# Mutating an antibody against a staphylococcal pathogenicity island protein

An asparagine sits among the leucine, methionine and tyrosine side chains of one helix in the target, a pathogenicity island protein from Staphylococcus. Its amide can both donate and accept hydrogen bonds, while those neighbours offer mostly nonpolar surface.

Target sequence: MKKEAYNPKEVDNQKNEKLTVDELMIYNTIKNSKTKYITREKILNVLGYPQSDSNDRKVRAIVNKLITQHNLGIGSSYIQSQRGYYIIRNEEDKQQAIKSLRNLHKGLLERLEALENLKF

Starting antibody Fv: VH: EVQLVQSGAEVKKPGASVKVSCKASGYTFTNFIIHWVRQAPGQGLEWIGGILLYTVEAKYRQKFQGRVTMTADTSTSTVYMELSSLRSEDTAVYYCARSLFDRDILTLILRLDVWGQGTLVTVSS VL: DVQVTQSPSSLSASVGDRVTITCRSSQSLENIYGINQLSWYLHKPGKAPQLLIYEASNRASGVPDRFSGSGSGTDFTLTISSLQPEDFATYYCMQGLTISLTFGQGTKVEIK

This is the structural model for those sequences.
């Protein structure tokens, strides 16, 4: 019986920066969430990682890499009842994610301007 | 058709190490996640760890962290599991089993659809 | 860690009986699309385990119709509609929500 040939394309995909196993685990945890929004605490619980500031920062750093280095669509919501990460699946999700980031940016600019305008 | 063939039975003394091999026949080896699962006498199935062959990176159950190492040789389509500092409670049948990684949609497909035949490791003084 | 717990730990049955085994997860295994990351395995002494059911309700290739899976979220059931002589084995559920897989304790189905 003839064995299936080795697939050179799968090996040659090393030209693209590969996701780490931790990045894949976090991405898949977000994709597999029953709820649209999943918190970092819930992600750590699913993966069996201890709750700690170090692991929380690691999840944040990995989600940032998923978005900025791997171009994967992950949104963040800071709204009280909808806090967490979600997969961007459509234009509405995309606009929600962009609006959230624009609101944070606007808030930071307003704070910066207020500090710059302090008089002594 | 994918088959997983494991190395033969091992008898070890406490404190020694054992290295079990799992050779995959078939293609798409780099799309595999090879898991190691054991069953001690009178016990259920226990997941030890797994190695994602897309990255050649392993994850281990915390209780085995520091005692287990999983490696792969892609040229021979073989995965190895080494368990060190053996104790009598490590006596078990050790299985390798496969799940898949779909690299096109970056999805871990976590069901064990192909199993090796098992390797009995006996730890006795 | 996501834990799964099976019930019962063992049962005795006769050929032709309907057998039901339950599995409970410490957290939901269902994603937003309704897909549950739970699988069932059959294991006989001296043989490798065999995948029976994946995604809670899908039969693996070659698995007879008498095996069915149901449930969602945290509660799952494997049913054998008419037990055959070859079905006397130990059955395990397994969560596949994360790469760190977890098996139930097993349910041994014995001949009466």
């Amino acid at each position: 019986m003839k064995k299936e040939a080795y697939n050179p394309k799968e090996v040659d995909n090393q030209k693209n920066e590969k996701l780490t196993v931790d990045e894949l685990m976090i991405y898949n945890t977000i994709k597999n969430s029953k709820t649209k929004y999943i918190t970092r605490e819930k992600i750590l619980n699913v993966l069996g990682y201890p709750q700690s500031d170090s692991n929380d920062r690691k999840v944040r750093a990995i989600v940032n890499k998923l978005i900025t280095q791997h171009n994967l669509g992950i949104g963040s919501s800071y709204i009280q009842s909808q806090r967490g990460y979600y997969i961007i699946r459509n234009e509405e999700d995309k606009q929600q994610a962009i609006k959230s980031l624009r609101n944070l940016h606007k808030g930071l600019l307003e704070r910066l301007e207020a500090l710059e305008n302090l008089k002594f | 058709e994918v088959q997983l063939v494991q190395s033969g039975a091992e008898v070890k003394k406490p404190g020694a190490s054992v290295k079990v091999s799992c050779k995959a026949s078939g293609y798409t080896f780099t799309n595999f996640i090879i898991h190691w699962v054991r069953q001690a006498p009178g016990q259920g199935l226990e997941w030890i760890g797994g190695i994602l062959l897309y990255t050649v990176e392993a994850k281990y159950r915390q209780k085995f962290q520091g005692r287990v190492t999983m490696t792969a040789d892609t040229s021979t389509s073989t995965v190895y599991m080494e368990l060190s500092s053996l104790r009598s409670e490590d006596t078990a049948v050790y299985y390798c089993a496969r799940s898949l990684f779909d690299r096109d949609i970056l999805t871990l497909i976590l069901r064990l659809d192909v199993w090796g035949q098992g390797t009995l490791v006996t730890v006795s003084s | 860690d996501v834990q799964v717990t099976q019930s019962p730990s063992s049962l005795s049955a006769s050929v032709g009986d309907r057998v039901t085994i339950t599995c409970r997860s410490s957290q939901s295994l269902e994603n937003i699309y309704g897909i549950n990351q739970l699988s069932w395995y059959l294991h006989k002494p001296g043989k490798a385990p065999q995948l029976l059911i994946y995604e809670a309700s899908n039969r693996a290739s070659g698995v007879p119709d008498r095996f069915s899976g149901s449930g969602s979220g945290t509660d799952f059931t494997l049913t054998i509609s008419s037990l055959q002589p070859e079905d006397f084995a130990t059955y395990y559920c397994m969560q596949g929500l994360t790469i760190s897989l977890t098996f139930g304790q097993g349910t041994k189905v014995e001949i009466k």

All structures and binding outcomes here were computed rather than measured. Residues are numbered sequentially along each chain, not by an antibody scheme. Each variant was made from, and compared with, the best design so far, called the reference.

## Heavy N31H

Heavy Asn31, in CDR-H1, became histidine. Its contacts were unknown because the starting design could not be placed reliably on the target. The variant was predicted to bind more weakly and was dropped. Its placement was also uncertain, so no contact explained the result.

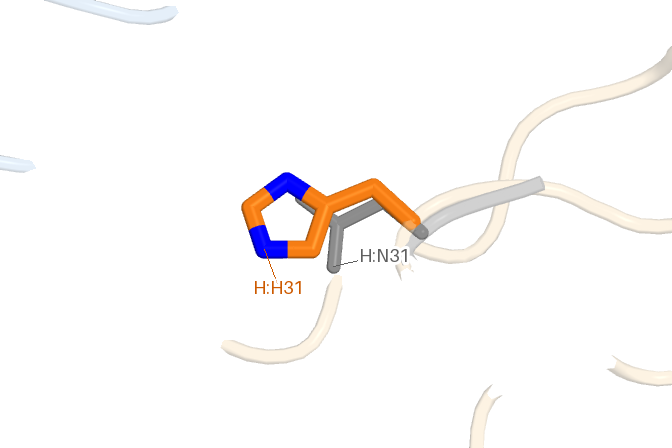
Heavy N31H, with the old binder overlaid on the new pose, the old side chain gray and the new orange; target residues, otherwise blue, are too distant to appear. Only one of the repeated predictions is pictured each time, with dashes for its possible hydrogen bonds; the discussion ignores those that don't recur across predictions.

## Light N31D

Aspartate replaced light Asn31, a CDR-L1 residue with no known partner in the start. The mutation was expected to hurt and was not kept. It added negative charge with little change of shape, but without a dependable complex the cause stayed open.

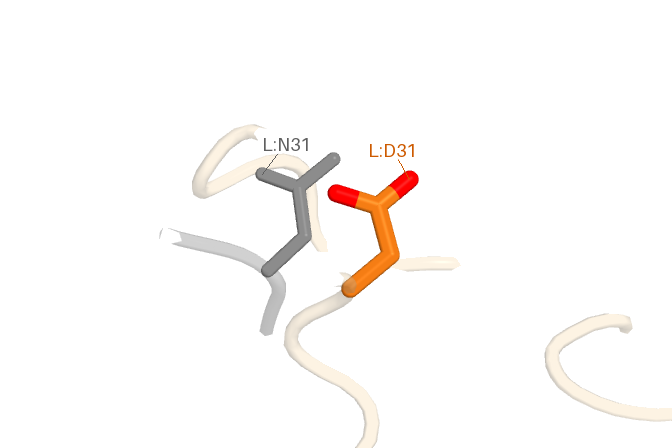
Light N31D, with the old binder overlaid on the new pose and no target residue near enough to draw.

## Light Y33W

Light Tyr33, also in CDR-L1 and without assignable contacts, became tryptophan. Predicted binding weakened, and the start remained the reference. The larger ring left the binding mode unresolved.

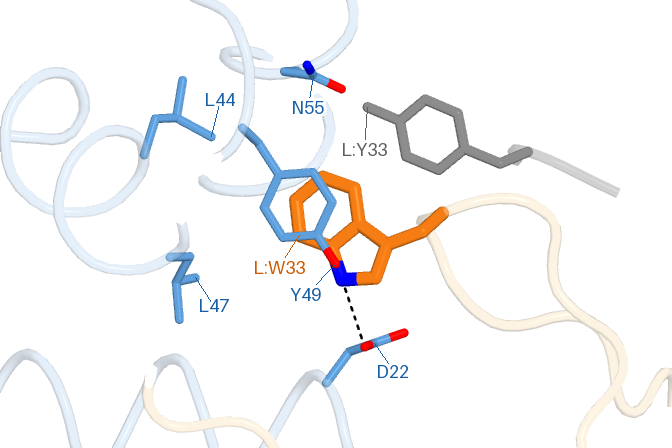
Light Y33W, with the old binder overlaid on the new pose, near target Asp22, Leu44, Leu47, Tyr49 and Asn55.

## Light Y33D

The same light Tyr33 was changed to aspartate. This variant was predicted to bind far more tightly and became the reference. The complex could now be modelled with confidence, with light Asp33 just grazing target Arg89. Opposite charges may have suited this spot better than an aromatic ring, although so slight a contact hardly explained the whole gain.

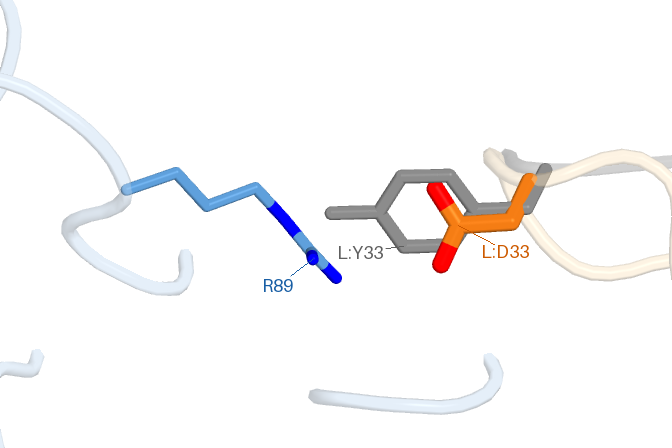
Light Y33D beside target Arg89.

## Heavy L108V

Heavy Leu108 in CDR-H3, which lay against target Asn28 and hydrogen-bonded to it through its own backbone, was shortened to valine. Binding was predicted to be much weaker, so leucine stayed. The variant had no reliable placement. Valine branches next to the backbone and reaches less far, so it may have disturbed both loop shape and packing.

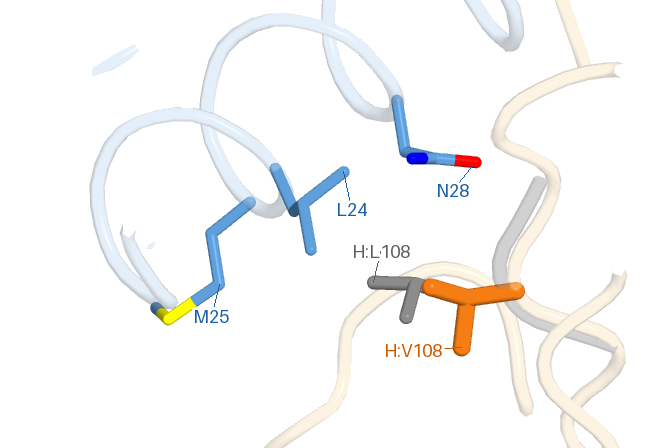
Heavy L108V, overlaid on the earlier design's pose, with target Leu24, Met25 and Asn28.

## Heavy Y54F

Heavy Tyr54 in CDR-H2 rested on target Lys18 and bonded to it through the antibody backbone. Changing it to phenylalanine was expected to hurt badly, and the reference stood. Removing only the hydroxyl left the whole pose uncertain. That group had no identified partner, so the contacts did not account for the size of the loss.

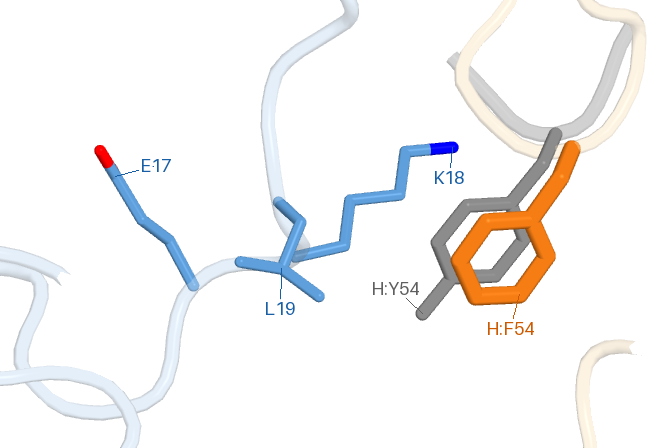
Heavy Y54F with target Glu17, Lys18 and Leu19.

## Heavy D104R

Heavy Asp104, a CDR-H3 residue with no consistent target contact, became arginine. The variant was predicted to bind more tightly, and the mutation was carried forward with light Y33D. Arginine found no regular partner either. Elsewhere, light Gln27 gained a hydrogen bond to target Asn45, and heavy Lys59 lost one to target Tyr49. The charge reversal probably acted indirectly, perhaps by changing how the antibody sat.

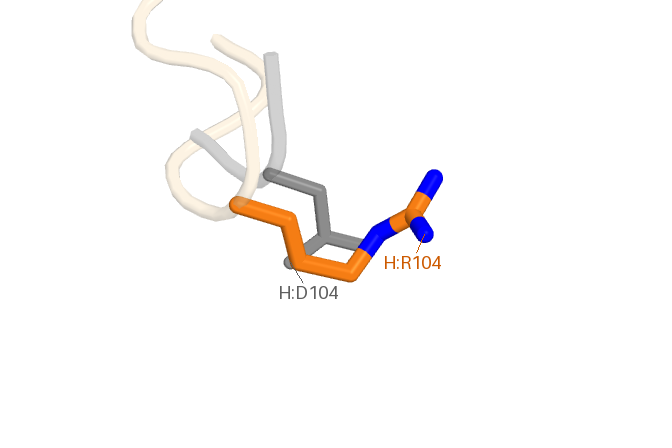
Heavy D104R, with no target residue close enough to show.

## Light E30Q

Light Glu30 in CDR-L1, which formed a salt bridge with target Lys34, was neutralized to glutamine. Predicted binding was essentially unchanged, and glutamate was retained. Glutamine hydrogen-bonded to the same lysine, suggesting that a polar partner of this length was enough without the charge.

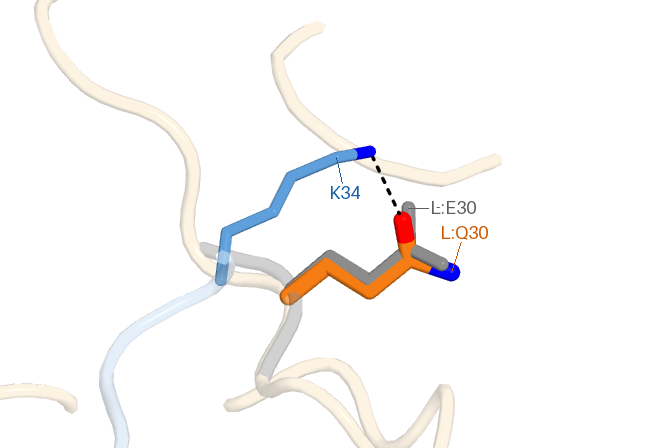
Light E30Q beside target Lys34.

## Light L97T

Threonine replaced light Leu97, which packed from CDR-L3 against target Asn32 and Val46. The variant was predicted to bind more weakly and was set aside. Threonine only brushed Asn32, and light Gln27 lost its hydrogen bond to target Asn45 and its packing on Val46. The shorter, polar side chain apparently could not fill the space leucine had occupied.

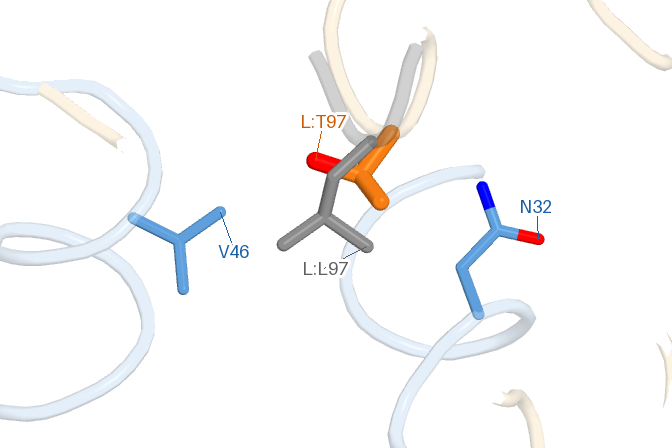
Light L97T with target Asn32 and Val46.

## Light Q27S

Light Gln27 in CDR-L1 hydrogen-bonded to target Lys42 and Asn45 and leaned on Val46. With serine in its place, the antibody was predicted to bind far more weakly, so glutamine stayed. Serine scarcely reached Lys42 and Asn45, and light Leu97 came away from target Asn32. New packing of light Val2 on target Val46 and the return of the heavy Lys59 bond to target Tyr49 did not compensate. Polarity seemed to be of little use without glutamine's reach.

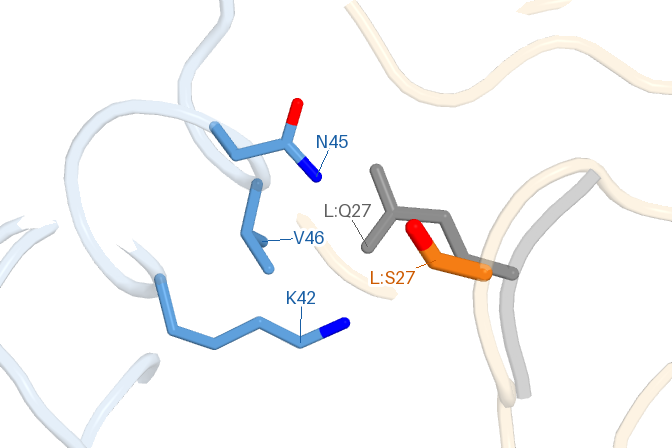
Light Q27S with target Lys42, Asn45 and Val46.

## Heavy Y54Q

Heavy Tyr54, which in this reference touched target Leu24 as well as Lys18, became glutamine. The mutation was expected to hurt and was discarded. Glutamine still lay against Lys18 and bonded to the backbone of target Glu17, but the Leu24 contact and the backbone bond to Lys18 were gone. A flexible amide was probably a poor substitute for the broad ring.

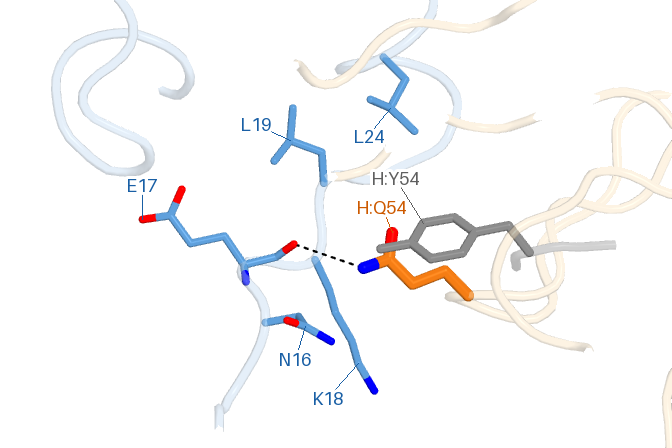
Heavy Y54Q with target Asn16, Glu17, Lys18, Leu19 and Leu24.

## Heavy Y54N

Asparagine was next placed at heavy Tyr54, against target Lys18 and Leu24. Weaker binding was predicted, and tyrosine remained. Asparagine bonded to the target Glu17 backbone but kept none of tyrosine's contacts. Light Gln27 also lost its bond to target Asn45, while heavy Lys59 regained target Tyr49. Since phenylalanine and both amides fell short, the position appeared to favor a ring and a polar tip together.

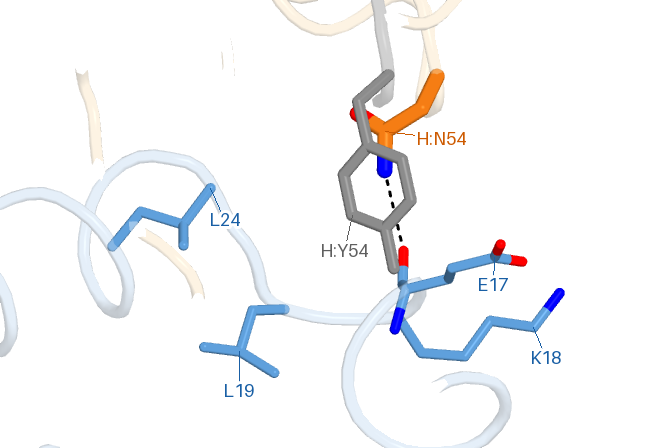
Heavy Y54N with target Glu17, Lys18, Leu19 and Leu24.

## Heavy F101Y

Heavy Phe101 in CDR-H3, which sat against target Leu24, became tyrosine. Predicted binding stayed about level, and the reference was unchanged. The ring still met Leu24. Heavy Leu108 gained contact with that leucine as heavy Leu106 lost it, and heavy Tyr54 lost its backbone bond to target Lys18. The hydroxyl seemed to be accommodated by a reshuffling with no net benefit.

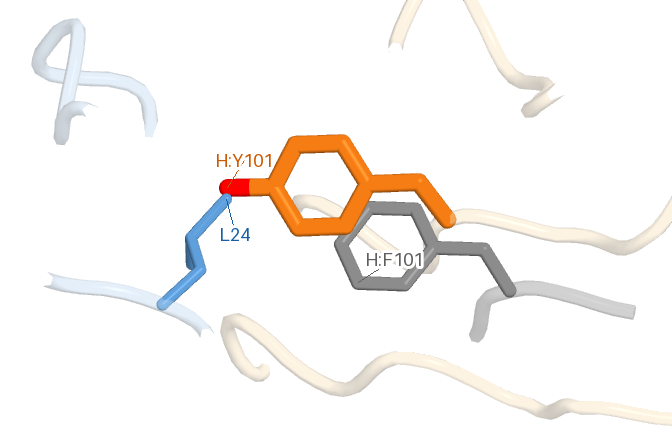
Heavy F101Y beside target Leu24.

## Light Q37F

Light Gln37 in CDR-L1, in only marginal contact with target Asn32, became phenylalanine. This mutation was expected to help, and it joined light Y33D and heavy D104R in the reference. The ring packed against Asn32. Although asparagine is polar, its amide is flat, and an aromatic face plausibly covered it better than a mobile glutamine.

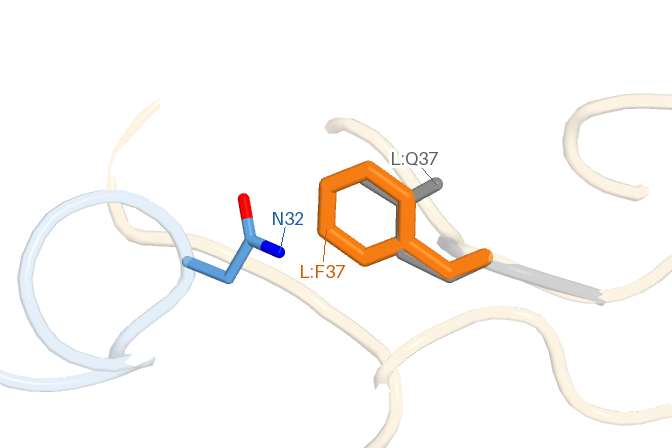
Light Q37F beside target Asn32.

## Light F37T

The new light Phe37, resting on target Asn32, was exchanged for threonine. The variant was predicted to bind far more weakly, so phenylalanine was kept. Threonine made no lasting target contact. Light Asp1 and Gln27 lost their hydrogen bonds to target Asn45, and light Ile32 left target Lys36, while heavy Lys59 again bonded to target Tyr49. Together with glutamine, this suggested that the position needed enough bulk to reach and cover Asn32.

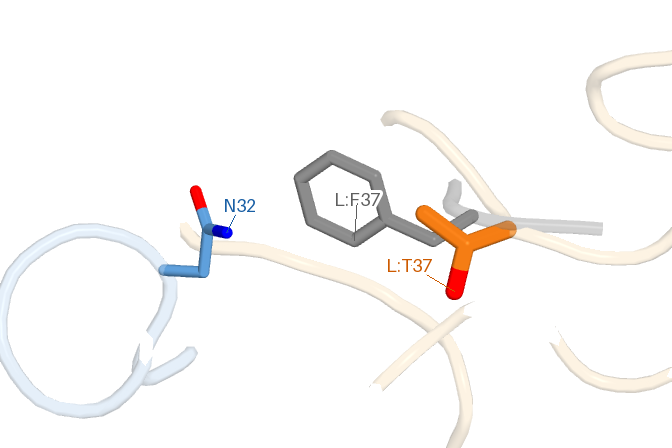
Light F37T with target Asn32.

## Light N31W

Light Asn31, by now packed against target Asn32, was enlarged to tryptophan. The change was expected to hurt greatly and was rejected. Tryptophan touched more of the target, spanning Thr29, Asn32, Ser33 and Val46, and the heavy chain gained contacts with target Met25 and Tyr49. However, light Asp1 lost its backbone bond with target Asn45, and light Gln27 traded its bonds to target Lys42 and Asn45 for one to the Asn45 backbone. The bulky ring may have pushed its neighbours out of better positions.

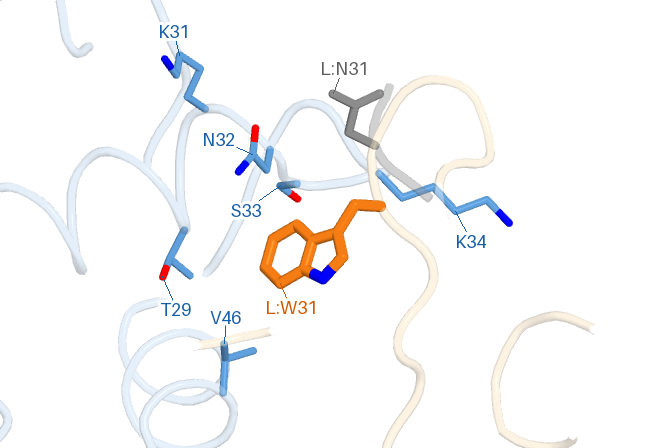
Light N31W with target Thr29, Lys31, Asn32, Ser33, Lys34 and Val46.

## Heavy L106G

Heavy Leu106 in CDR-H3 nestled among target Leu19, Leu24, Tyr27 and Leu72, with its backbone bonded to Asn28. Replacing it with glycine was predicted to weaken binding, and leucine stayed. The glycine backbone bonded to target Asn28 and Lys31, and heavy Thr55 met target Lys18, but light Asp1 lost its bond with target Asn45. Emptying the hydrophobic patch was the likeliest cost.

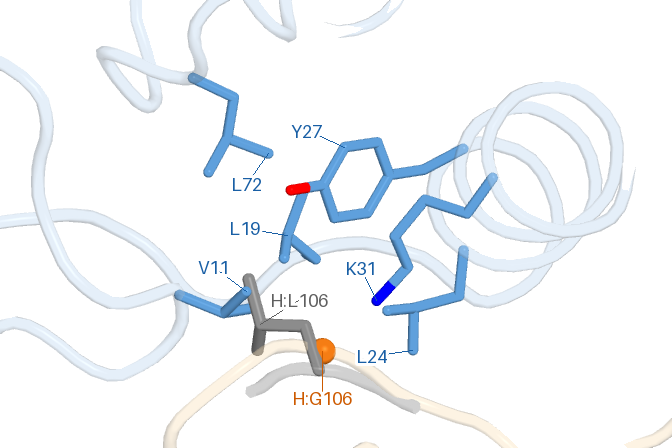
Heavy L106G with target Val11, Leu19, Leu24, Tyr27, Lys31 and Leu72.

## The final design

The best design carried light Y33D, heavy D104R and light Q37F. It had a confidently modelled interface and was predicted to bind far more tightly than the start.

Final sequence: VH: EVQLVQSGAEVKKPGASVKVSCKASGYTFTNFIIHWVRQAPGQGLEWIGGILLYTVEAKYRQKFQGRVTMTADTSTSTVYMELSSLRSEDTAVYYCARSLFDRRILTLILRLDVWGQGTLVTVSS VL: DVQVTQSPSSLSASVGDRVTITCRSSQSLENIDGINFLSWYLHKPGKAPQLLIYEASNRASGVPDRFSGSGSGTDFTLTISSLQPEDFATYYCMQGLTISLTFGQGTKVEIK

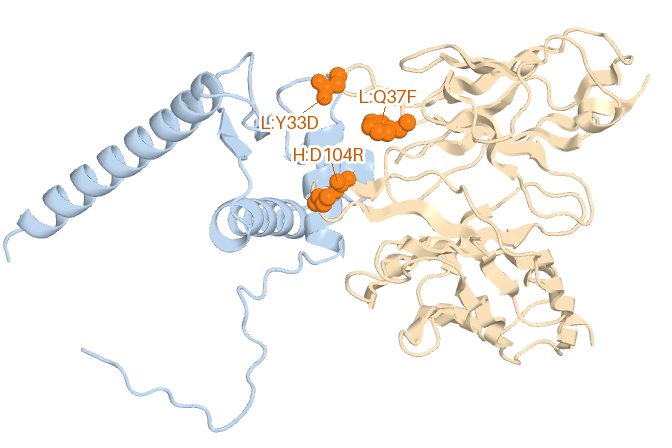
The whole final complex, with the target pale blue, the binder pale orange and side chains that differ from the start as orange spheres.

## What this target wants from a binder

On the heavy chain, the predictions favored a CDR-H3 that offered hydrogen bonds, mostly from its backbone, to target Lys31 and Asn28, the asparagine among the helix's nonpolar residues. Its side chains supplied the packing: heavy Leu106 in the hydrophobic patch, heavy Leu108 on target Asn28, and either phenylalanine or tyrosine at heavy 101 on target Leu24. Tyrosine was preferred at heavy 54, beside target Lys18. Heavy Leu52, Glu57 and Lys59 covered target Val21, with the lysine also paired to target Asp22, but these were never varied.

On the light chain, the predictions favored a long polar glutamine at 27 for target Lys42 and Asn45. Around target Asn32, they preferred an aromatic ring at light 37, leucine at light 97 and a compact, neutral asparagine at light 31. Aspartate suited light 33, which finally formed a salt bridge with target Arg89, whereas the charge at light 30 was dispensable. Arginine was preferred to aspartate at heavy 104 despite lacking a direct partner.

The predictions argued against shortening the side chains that packed on or reached to the target, removing the hydroxyl of heavy Tyr54, and crowding light 31 with a large ring, even one that touched more of the target.